The surface of Escherichia coli acyl carrier protein that this nanobody covers is largely helical. Isoleucine, valine and methionine side chains form a hydrophobic strip, with charged residues at either end and a neighbouring loop that leads into another helical segment.

Target sequence: MVNREIVMDYILSCLQDLVENGVEIKPDSDLVNDLGLESIKVMVLLMMLEDRFDISIPINILLDVKTPAQLMETLLPWLENK

Starting nanobody sequence: QVQLVESGGGLVQAGGSLRLSCAASGLTFSDYTLGWFRQAPGKEREFVAAIDSEGSTDYADSVKGRFTISRDNSKNTQYLQMNSLKPEDTAVYYCAAVGEIYDPSIRRYTYWGQGTQVTVSS

Co-folded model of the target and the binder:
């Protein structure tokens, strides 16, 4: 089933595709300030996550998420509810 | 009921061009970020291109300079113009839309089409 390591690994993998080359991506990196994710890239990330995990997440519960670790923690209840 | 329907896929020789279309029903694209993804056999679905409600775009590195995403809100349709096609572009292409604005009446924020096959032969 789904576990925290699988979720985190996928989030970091998606970010590798969205973030500029040479930028280090860590679970505590700030998505905007450290990684430079614009709003369009955040929307793309959401599309990828909802597709990979077959979930539907109201965008408003993600507005306060600032890091990959926070994103994982926010997603876990939705993934376990499958 | 929301539906996204892709069209314009097919068989094309390397170096050729195709234009994919995605039309929506049950949903108005104007407040959505729109995108295209693709999935080749045996691979994970990968991001291709996106366009937001203000017209800002993003592309995967592998398609930059060859593919152009656009939208026509009056027709509730988005497009992917694919030029200089390569065999590596062979995949099922999926249309996507994700809501940019919170609306408590909406139960789902991302919608996907069923996909259209693009095959690029050498």
């Amino acid at each position: 089933m789904v576990n925290r390591e699988i979720v985190m690994d996928y989030i970091l993998s998606c970010l590798q595709d969205l973030v500029e080359n040479g930028v280090e991506i860590k679970p505590d990196s700030d998505l905007v300030n450290d990684l430079g994710l614009e709003s369009i890239k955040v929307m793309v990330l959401l599309m990828m996550l909802e597709d990979r995990f077959d979930i539907s997440i109201p965008i408003n519960i993600l507005l306060d998420v600032k890091t990959p670790a926070q994103l994982m923690e926010t997603l876990l209840p939705w993934l376990e509810n499958k | 009921q929301v539906q996204l329907v892709e069209s314009g896929g097919g068989l094309v020789q390397a170096g050729g061009s195709l234009r994919l279309s995605c039309a929506a029903s049950g949903l108005t694209f104007s407040d959505y970020t729109l995108g295209w993804f693709r999935q080749a056999p045996g691979k994970e679905r990968e991001f291709v291109a996106a366009i937001d409600s203000e017209g800002s775009t993003d592309y995967a590195d592998s398609v930059k300079g060859r593919f152009t995403i656009s939208r026509d809100n009056s027709k509730n349709t988005q497009y992917l113009q694919m030029n200089s096609l390569k065999p590596e572009d062979t995949a099922v292409y999926y249309c996507a839309a994700v809501g940019e604005i919170y609306d408590p009446s909406i139960r789902r924020y991302t919608y996907w089409g069923q996909g259209t096959q693009v095959t690029v032969s050498s």

All structures and binding effects described here are computed, and none has been measured experimentally. Numbering is sequential along each chain and follows no antibody scheme.

In the starting model, CDR2 covers target Ile40 and Lys41, CDR1 meets target Met43, and CDR3 extends across target Met47 and Glu50 to the loop. Framework side chains lie against target Val44, Met47, Met48 and Asp51. All mutations are in the binder, and each mutant is built on and compared with the best design so far.

## Arg108Gln

Arg108 in CDR3 only grazes target Ile55 and Ser56. Glutamine is predicted to be tolerated, without a gain, and is not kept. It still brushes target Ser56, although binder Arg107 loses its backbone hydrogen bond to that residue. The arginine at 108 appears to contribute little.

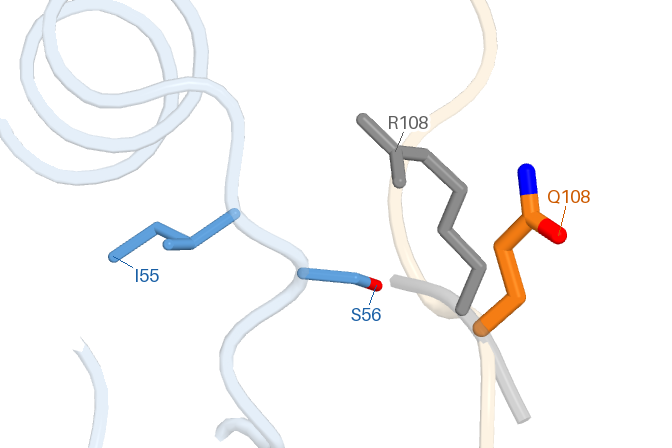
Arg108Gln beside target Ile55 and Ser56, with the old side chain in gray, the new one in orange and target residues in blue. Here and below, any dashes link polar atoms that lie close in one sampled model; a bond that most other predictions lack is treated as absent in the text.

## Arg107Tyr

The adjacent Arg107 hydrogen-bonds through its backbone to target Ser56. With tyrosine, predicted affinity is essentially unchanged, and the starting design stands. The ring rests on target Pro58 while the hydrogen bond disappears, perhaps an even exchange.

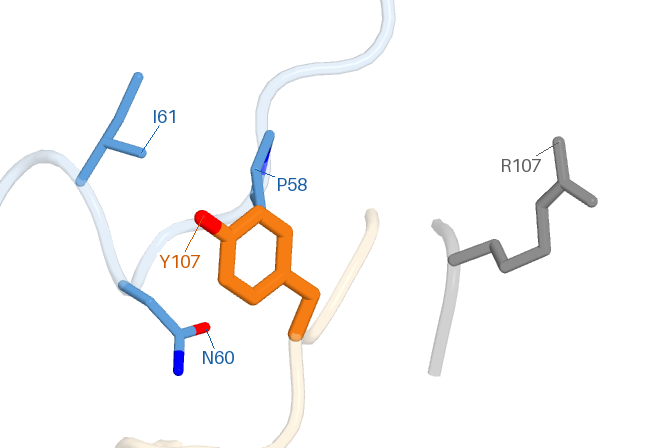
Arg107Tyr with target Pro58, Asn60 and Ile61, the old binder overlaid on the new pose.

## Leu34Asp + Arg108Ser + Thr110Ala

Leu34 in CDR1 and Arg108 make only marginal contacts, whereas Thr110 in CDR3 lies against target Met47 and hydrogen-bonds to target Glu50. Predicted affinity decreases, and the mutant is dropped. It cannot be placed reliably on the target. Losing the threonine hydroxyl or putting a charge at the normally buried position 34 could be responsible, but the effects cannot be separated.

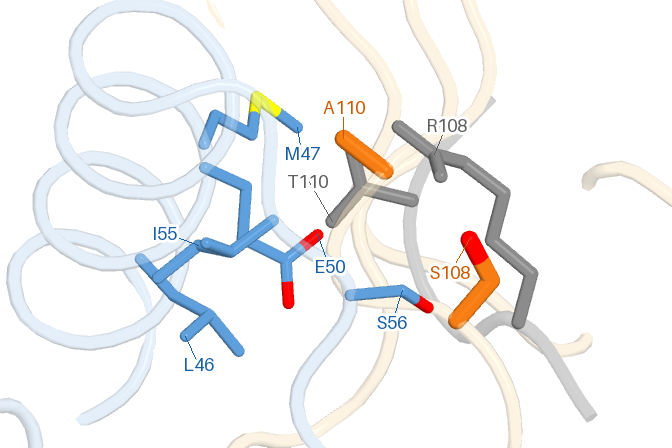
Thr110Ala and Arg108Ser overlaid on the earlier pose, with target Leu46, Met47, Glu50, Ile55 and Ser56.

## Asp58Leu

Asp58 in CDR2 contacts target Ile40 and Lys41, forming a salt bridge with the lysine. The mutation is expected to enhance affinity, and this becomes the best design so far. Leucine stays against both residues and also reaches target Val44. A carboxylate is costly to desolvate beside nonpolar groups, so hydrophobic packing here probably outweighs the lost salt bridge.

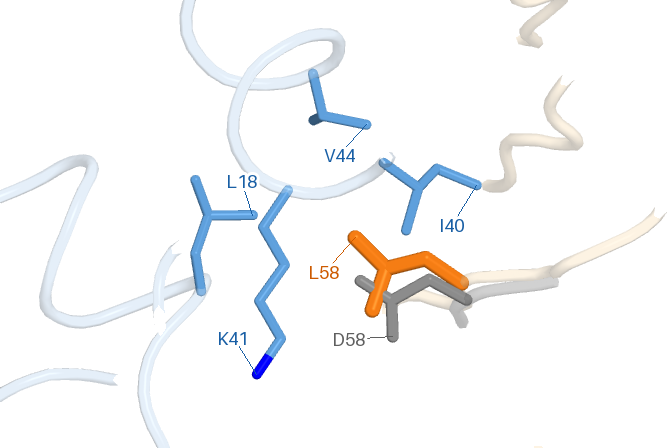
Asp58Leu among target Leu18, Ile40, Lys41 and Val44.

## Ala97Thr

Ala97, at the base of CDR3, has little contact with target Met47. Predicted affinity holds about level with threonine, which is not adopted. The new residue is equally peripheral. Binder Ala96 loses its packing with target Met47, as do binder Tyr102 and Tyr109 with target Pro58, at no evident cost.

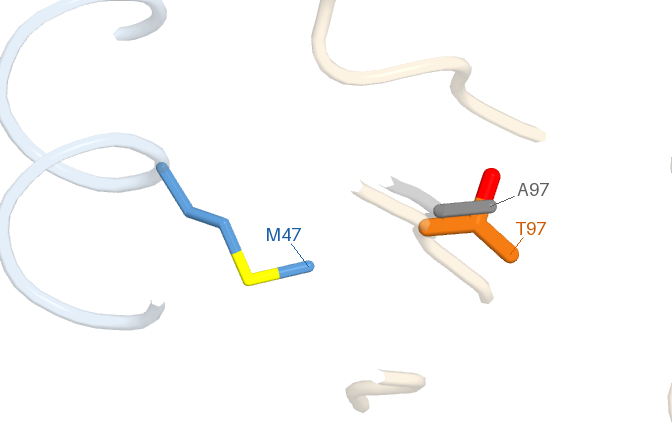
Ala97Thr near target Met47.

## Tyr109Phe

Tyr109 in CDR3 rests on target Pro58 and makes a backbone hydrogen bond to target Ser56. Removing its hydroxyl is predicted to be tolerated but no improvement, so tyrosine stays. Phenylalanine only skims target Glu50, Ile57, Pro58 and Ile59, suggesting that the tyrosine's contacts are dispensable.

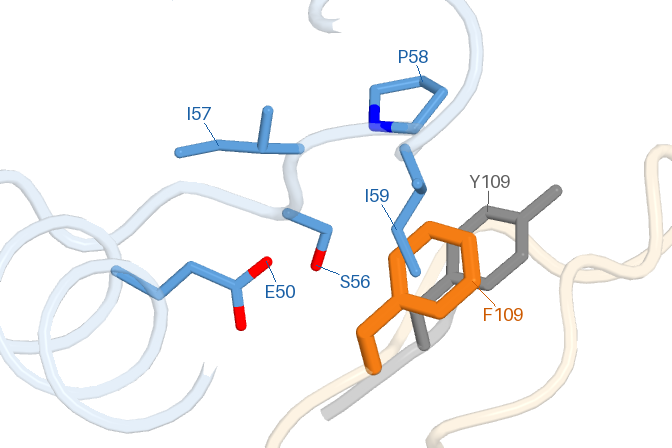
Tyr109Phe with target Glu50 and Ser56 through Ile59.

## Ser56Lys + Arg108Gln + Tyr109Thr

The binder's own Ser56, in CDR2, grazes target Ile40. Arg108 brushes target Ser56, and Tyr109 contacts both that serine and target Pro58. Predicted affinity increases, and all three mutations join Asp58Leu in the best design so far.

Lys56 forms a salt bridge with target Glu38 and lies along target Ile40, a fitting use of a charged tip on a hydrocarbon stem. Thr109 hydrogen-bonds to target Ser56, while binder Gln108 and Tyr102 now meet target Ile59. Since Arg108Gln alone is neutral in the starting design, the gain probably comes from the other mutations or from the combination.

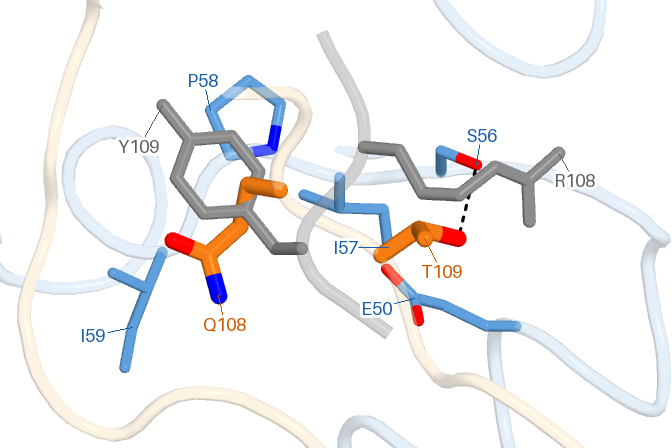
Tyr109Thr and Arg108Gln with target Glu50 and Ser56 through Ile59.

## Leu58Arg + Ala96Leu + Ala97Glu

Leu58 now sits against target Ile40 and Lys41. In CDR3, Ala96 contacts target Met47, which Ala97 scarcely reaches. The combination is predicted to be severely damaging and is discarded. No dependable pose emerges. Plausible causes include repulsion between the arginine and target Lys41, crowding at position 96 and a poorly solvated glutamate.

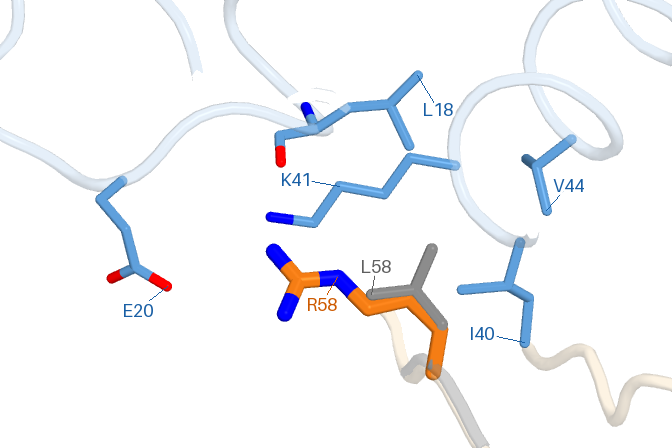
Leu58Arg overlaid on the earlier pose, with target Leu18, Glu20, Ile40, Lys41 and Val44.

## Ile51Arg

Ile51 in CDR2 makes only glancing contact with target Ile40. Arginine is expected to reduce affinity greatly, so isoleucine is retained. The model finds no convincing binding arrangement. This position usually faces the nanobody core, where a long, charged side chain could disturb the support for CDR2.

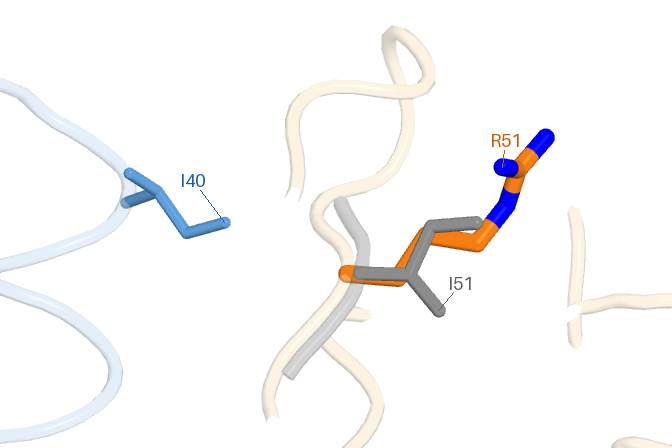
Ile51Arg overlaid on the earlier pose, near target Ile40.

## Thr33Pro

Thr33 in CDR1 lies against target Met43. Predicted affinity decreases sharply with proline, and the mutant is set aside. Pro33 hardly reaches the methionine. Binder Lys56 gains packing with target Glu38, but both it and binder Leu58 lose target Ile40, and binder Ala96 loses target Met47. Proline's constrained backbone may alter how the whole binding face is seated.

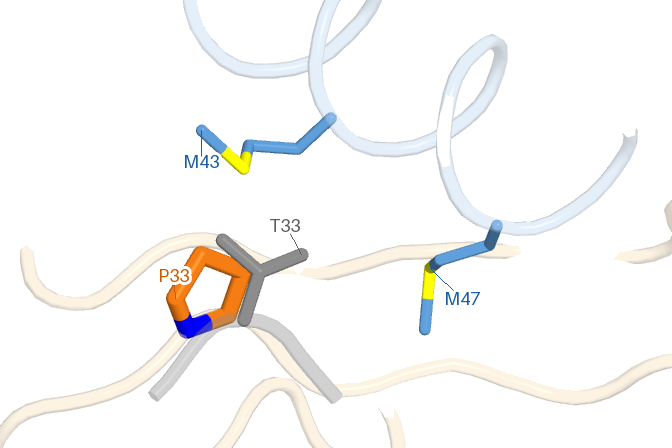
Thr33Pro beside target Met43 and Met47.

## Thr33Leu + Val98Phe + Tyr102Met

Thr33 and the CDR3 residue Val98 share target Met43. Val98 also meets target Met47, and Tyr102 covers target Ile59 and Asn60. This mutant is predicted to be damaging and is not kept. Leu33 adds target Ile40 and Phe98 adds target Leu46, but Met102 retains only target Ile59. Binder Ala96 leaves target Met47, and binder Thr110 loses its backbone bond to target Glu50. The added bulk may displace more useful contacts than it creates.

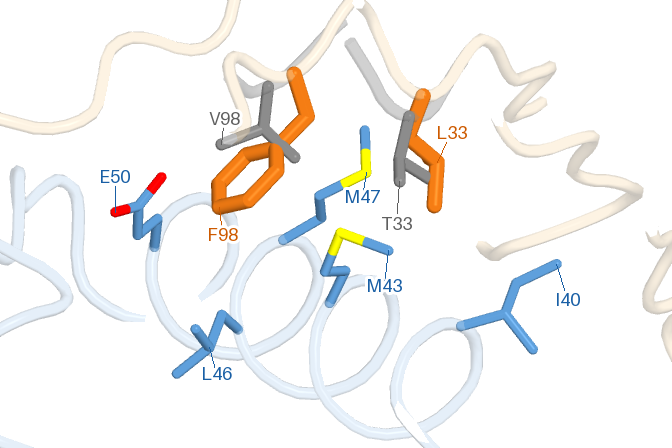
Val98Phe and Thr33Leu with target Ile40, Met43, Leu46, Met47 and Glu50.

## Gln108Trp

Gln108 rests against target Ile59. Tryptophan brings a large decrease in predicted affinity and is rejected. The indole keeps that contact and adds target Leu46, so the contacts do not explain the loss.

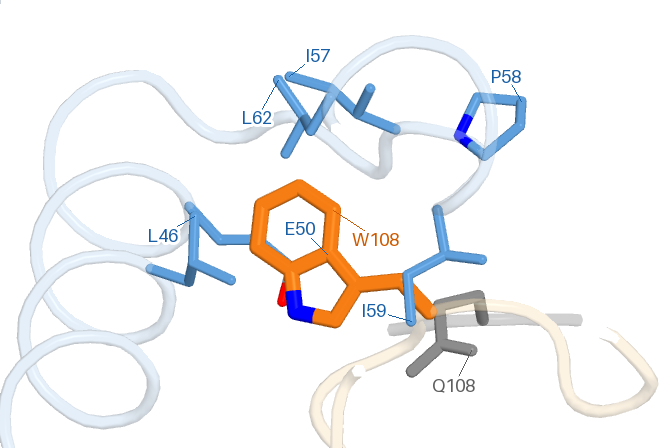
Gln108Trp with target Leu46, Glu50, Ile57, Pro58, Ile59 and Leu62.

## Gln108Val

Here the same glutamine, on target Ile59, gives way to a small, branched side chain. The change is expected to reduce affinity, and glutamine stays. Val108 keeps the contact, and both it and binder Arg107 gain hydrogen bonds to target Ser56, but binder Tyr102 leaves target Ile59. Taken with tryptophan, this suggests that a flexible polar residue suits the position better than a hydrophobic one.

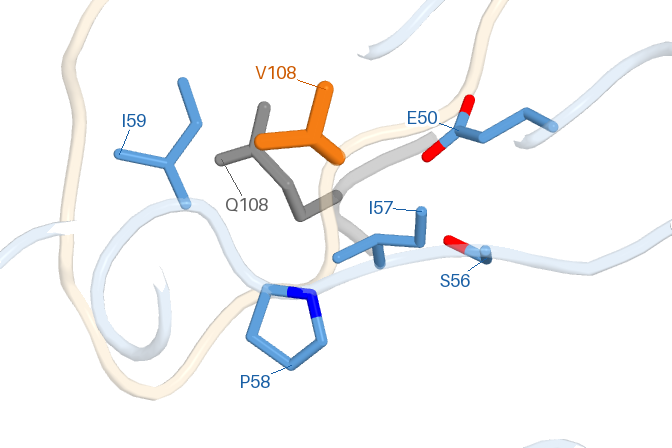
Gln108Val with target Glu50 and Ser56 through Ile59.

## Leu58Ile + Tyr102Ser + Gln108Leu

Leu58 contacts target Ile40 and Lys41. Tyr102 and Gln108 share target Ile59, and the tyrosine also meets target Asn60. Predicted affinity decreases steeply, and none of the mutations is carried forward.

Ile58 adds target Val44, although binder Lys56 loses target Ile40. Ser102 makes no lasting contact, and binder Ile101 takes up target Ile59. Leu108 moves onto target Leu46 and bonds through its backbone to target Ser56 and Ile57. The missing aromatic ring and another hydrophobic residue at 108 may both contribute.

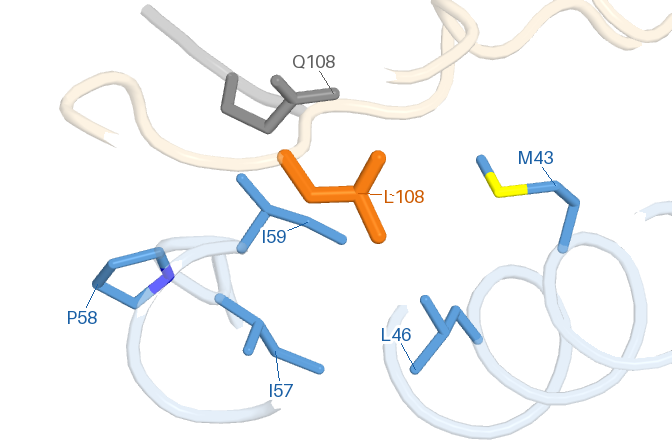
Gln108Leu with target Met43, Leu46, Ile57, Pro58 and Ile59.

## Thr33Ala + Leu34Val + Ala96Arg

Thr33 touches target Met43, and Ala96 sits on target Met47, which binder Leu34 only skims. The mutant is predicted to be strongly damaging and is dropped. Positions 33 and 34 keep similar contacts. Arg96 stays on target Met47, bonds to its backbone and forms a salt bridge with target Glu50, while binder Thr110 loses its backbone bond to that glutamate. The arginine may intrude on an existing polar contact, or the two smaller residues may loosen CDR1.

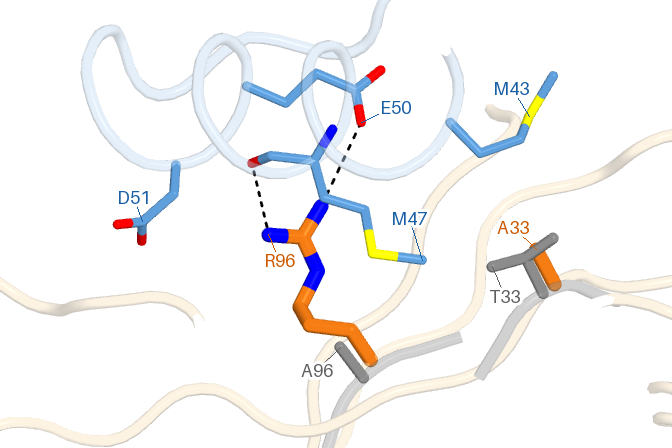
Ala96Arg and Thr33Ala with target Met43, Met47, Glu50 and Asp51.

## Val98Gly

Val98 spans target Met43 and Met47. Removing its side chain is expected to reduce affinity substantially, so valine remains. Glycine has no stable contact and the pose shifts, taking binder Ala96 off target Met47 and binder Tyr102 off target Ile59. Valine probably supplies central packing while also restraining CDR3.

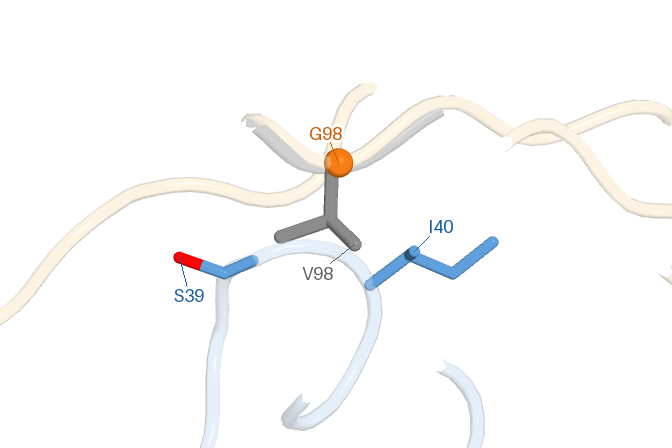
Val98Gly with target Ser39 and Ile40, the old binder overlaid on the new pose.

## Ile51Tyr + Lys56Met + Thr110Asn

Ile51 grazes target Ile40, Lys56 engages target Glu38 and Ile40, and Thr110 contacts target Met47 while hydrogen-bonding to target Glu50. A large decrease in predicted affinity follows, and the mutant is not retained. Tyr51 and Met56 only brush target Ile40, and the salt bridge is gone. Asn110 meets target Glu50 without the hydrogen bonds, and binder Tyr102 loses target Ile59. The lost polar contacts are a likely cause, although disruption at position 51 may add to them.

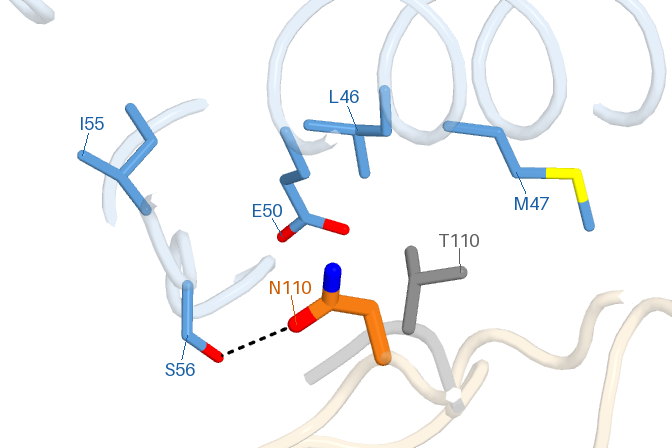
Thr110Asn with target Leu46, Met47, Glu50, Ile55 and Ser56.

## What the target asks of a binder

The best design overall carries Ser56Lys + Asp58Leu + Arg108Gln + Tyr109Thr. Its predicted affinity is much higher than that of the starting nanobody, and its interface is modelled with moderate confidence.

Final nanobody sequence: QVQLVESGGGLVQAGGSLRLSCAASGLTFSDYTLGWFRQAPGKEREFVAAIDSEGKTLYADSVKGRFTISRDNSKNTQYLQMNSLKPEDTAVYYCAAVGEIYDPSIRQTTYWGQGTQVTVSS

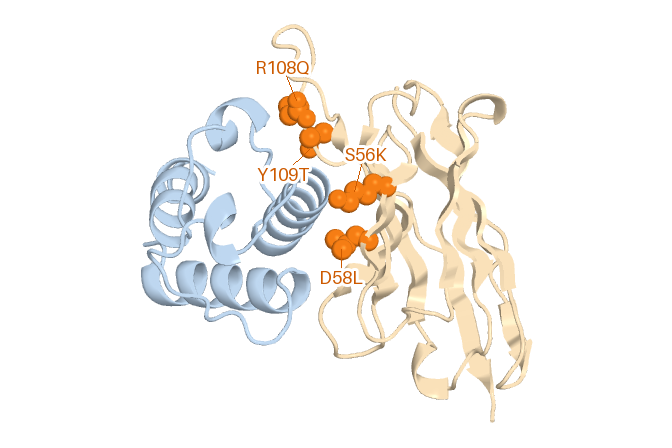
The final complex, with the target in pale blue, the binder in pale orange and the side chains that differ from the start as orange spheres.

The predictions favor compact side chains over the target's central Met43 and Met47, namely binder Thr33, Ala96 and Val98. Binder Phe37 and Phe47 extend the hydrophobic cover, and binder Arg45 and Trp112 meet target Asp51, although these framework positions are untested.

In CDR2, the predictions prefer leucine to aspartate at 58, beside target Ile40 and Lys41, and this is the only gain traced to a single mutation. The favored combination also places Lys56 against target Glu38. In CDR3, it uses Thr109 and Thr110 as small hydrogen-bonding partners for target Ser56 and Glu50, with aromatic Tyr102 and polar Gln108 on target Ile59.

The predictions argue against proline at binder position 33, arginine at 51, glycine at 98 and hydrophobic residues at 108. Combined mutants also caution, less directly, against bulk at 96 and 98. Additional contacts alone do not ensure higher predicted affinity on this surface, where the models favor a closely fitted hydrophobic centre with polar partners at its edges.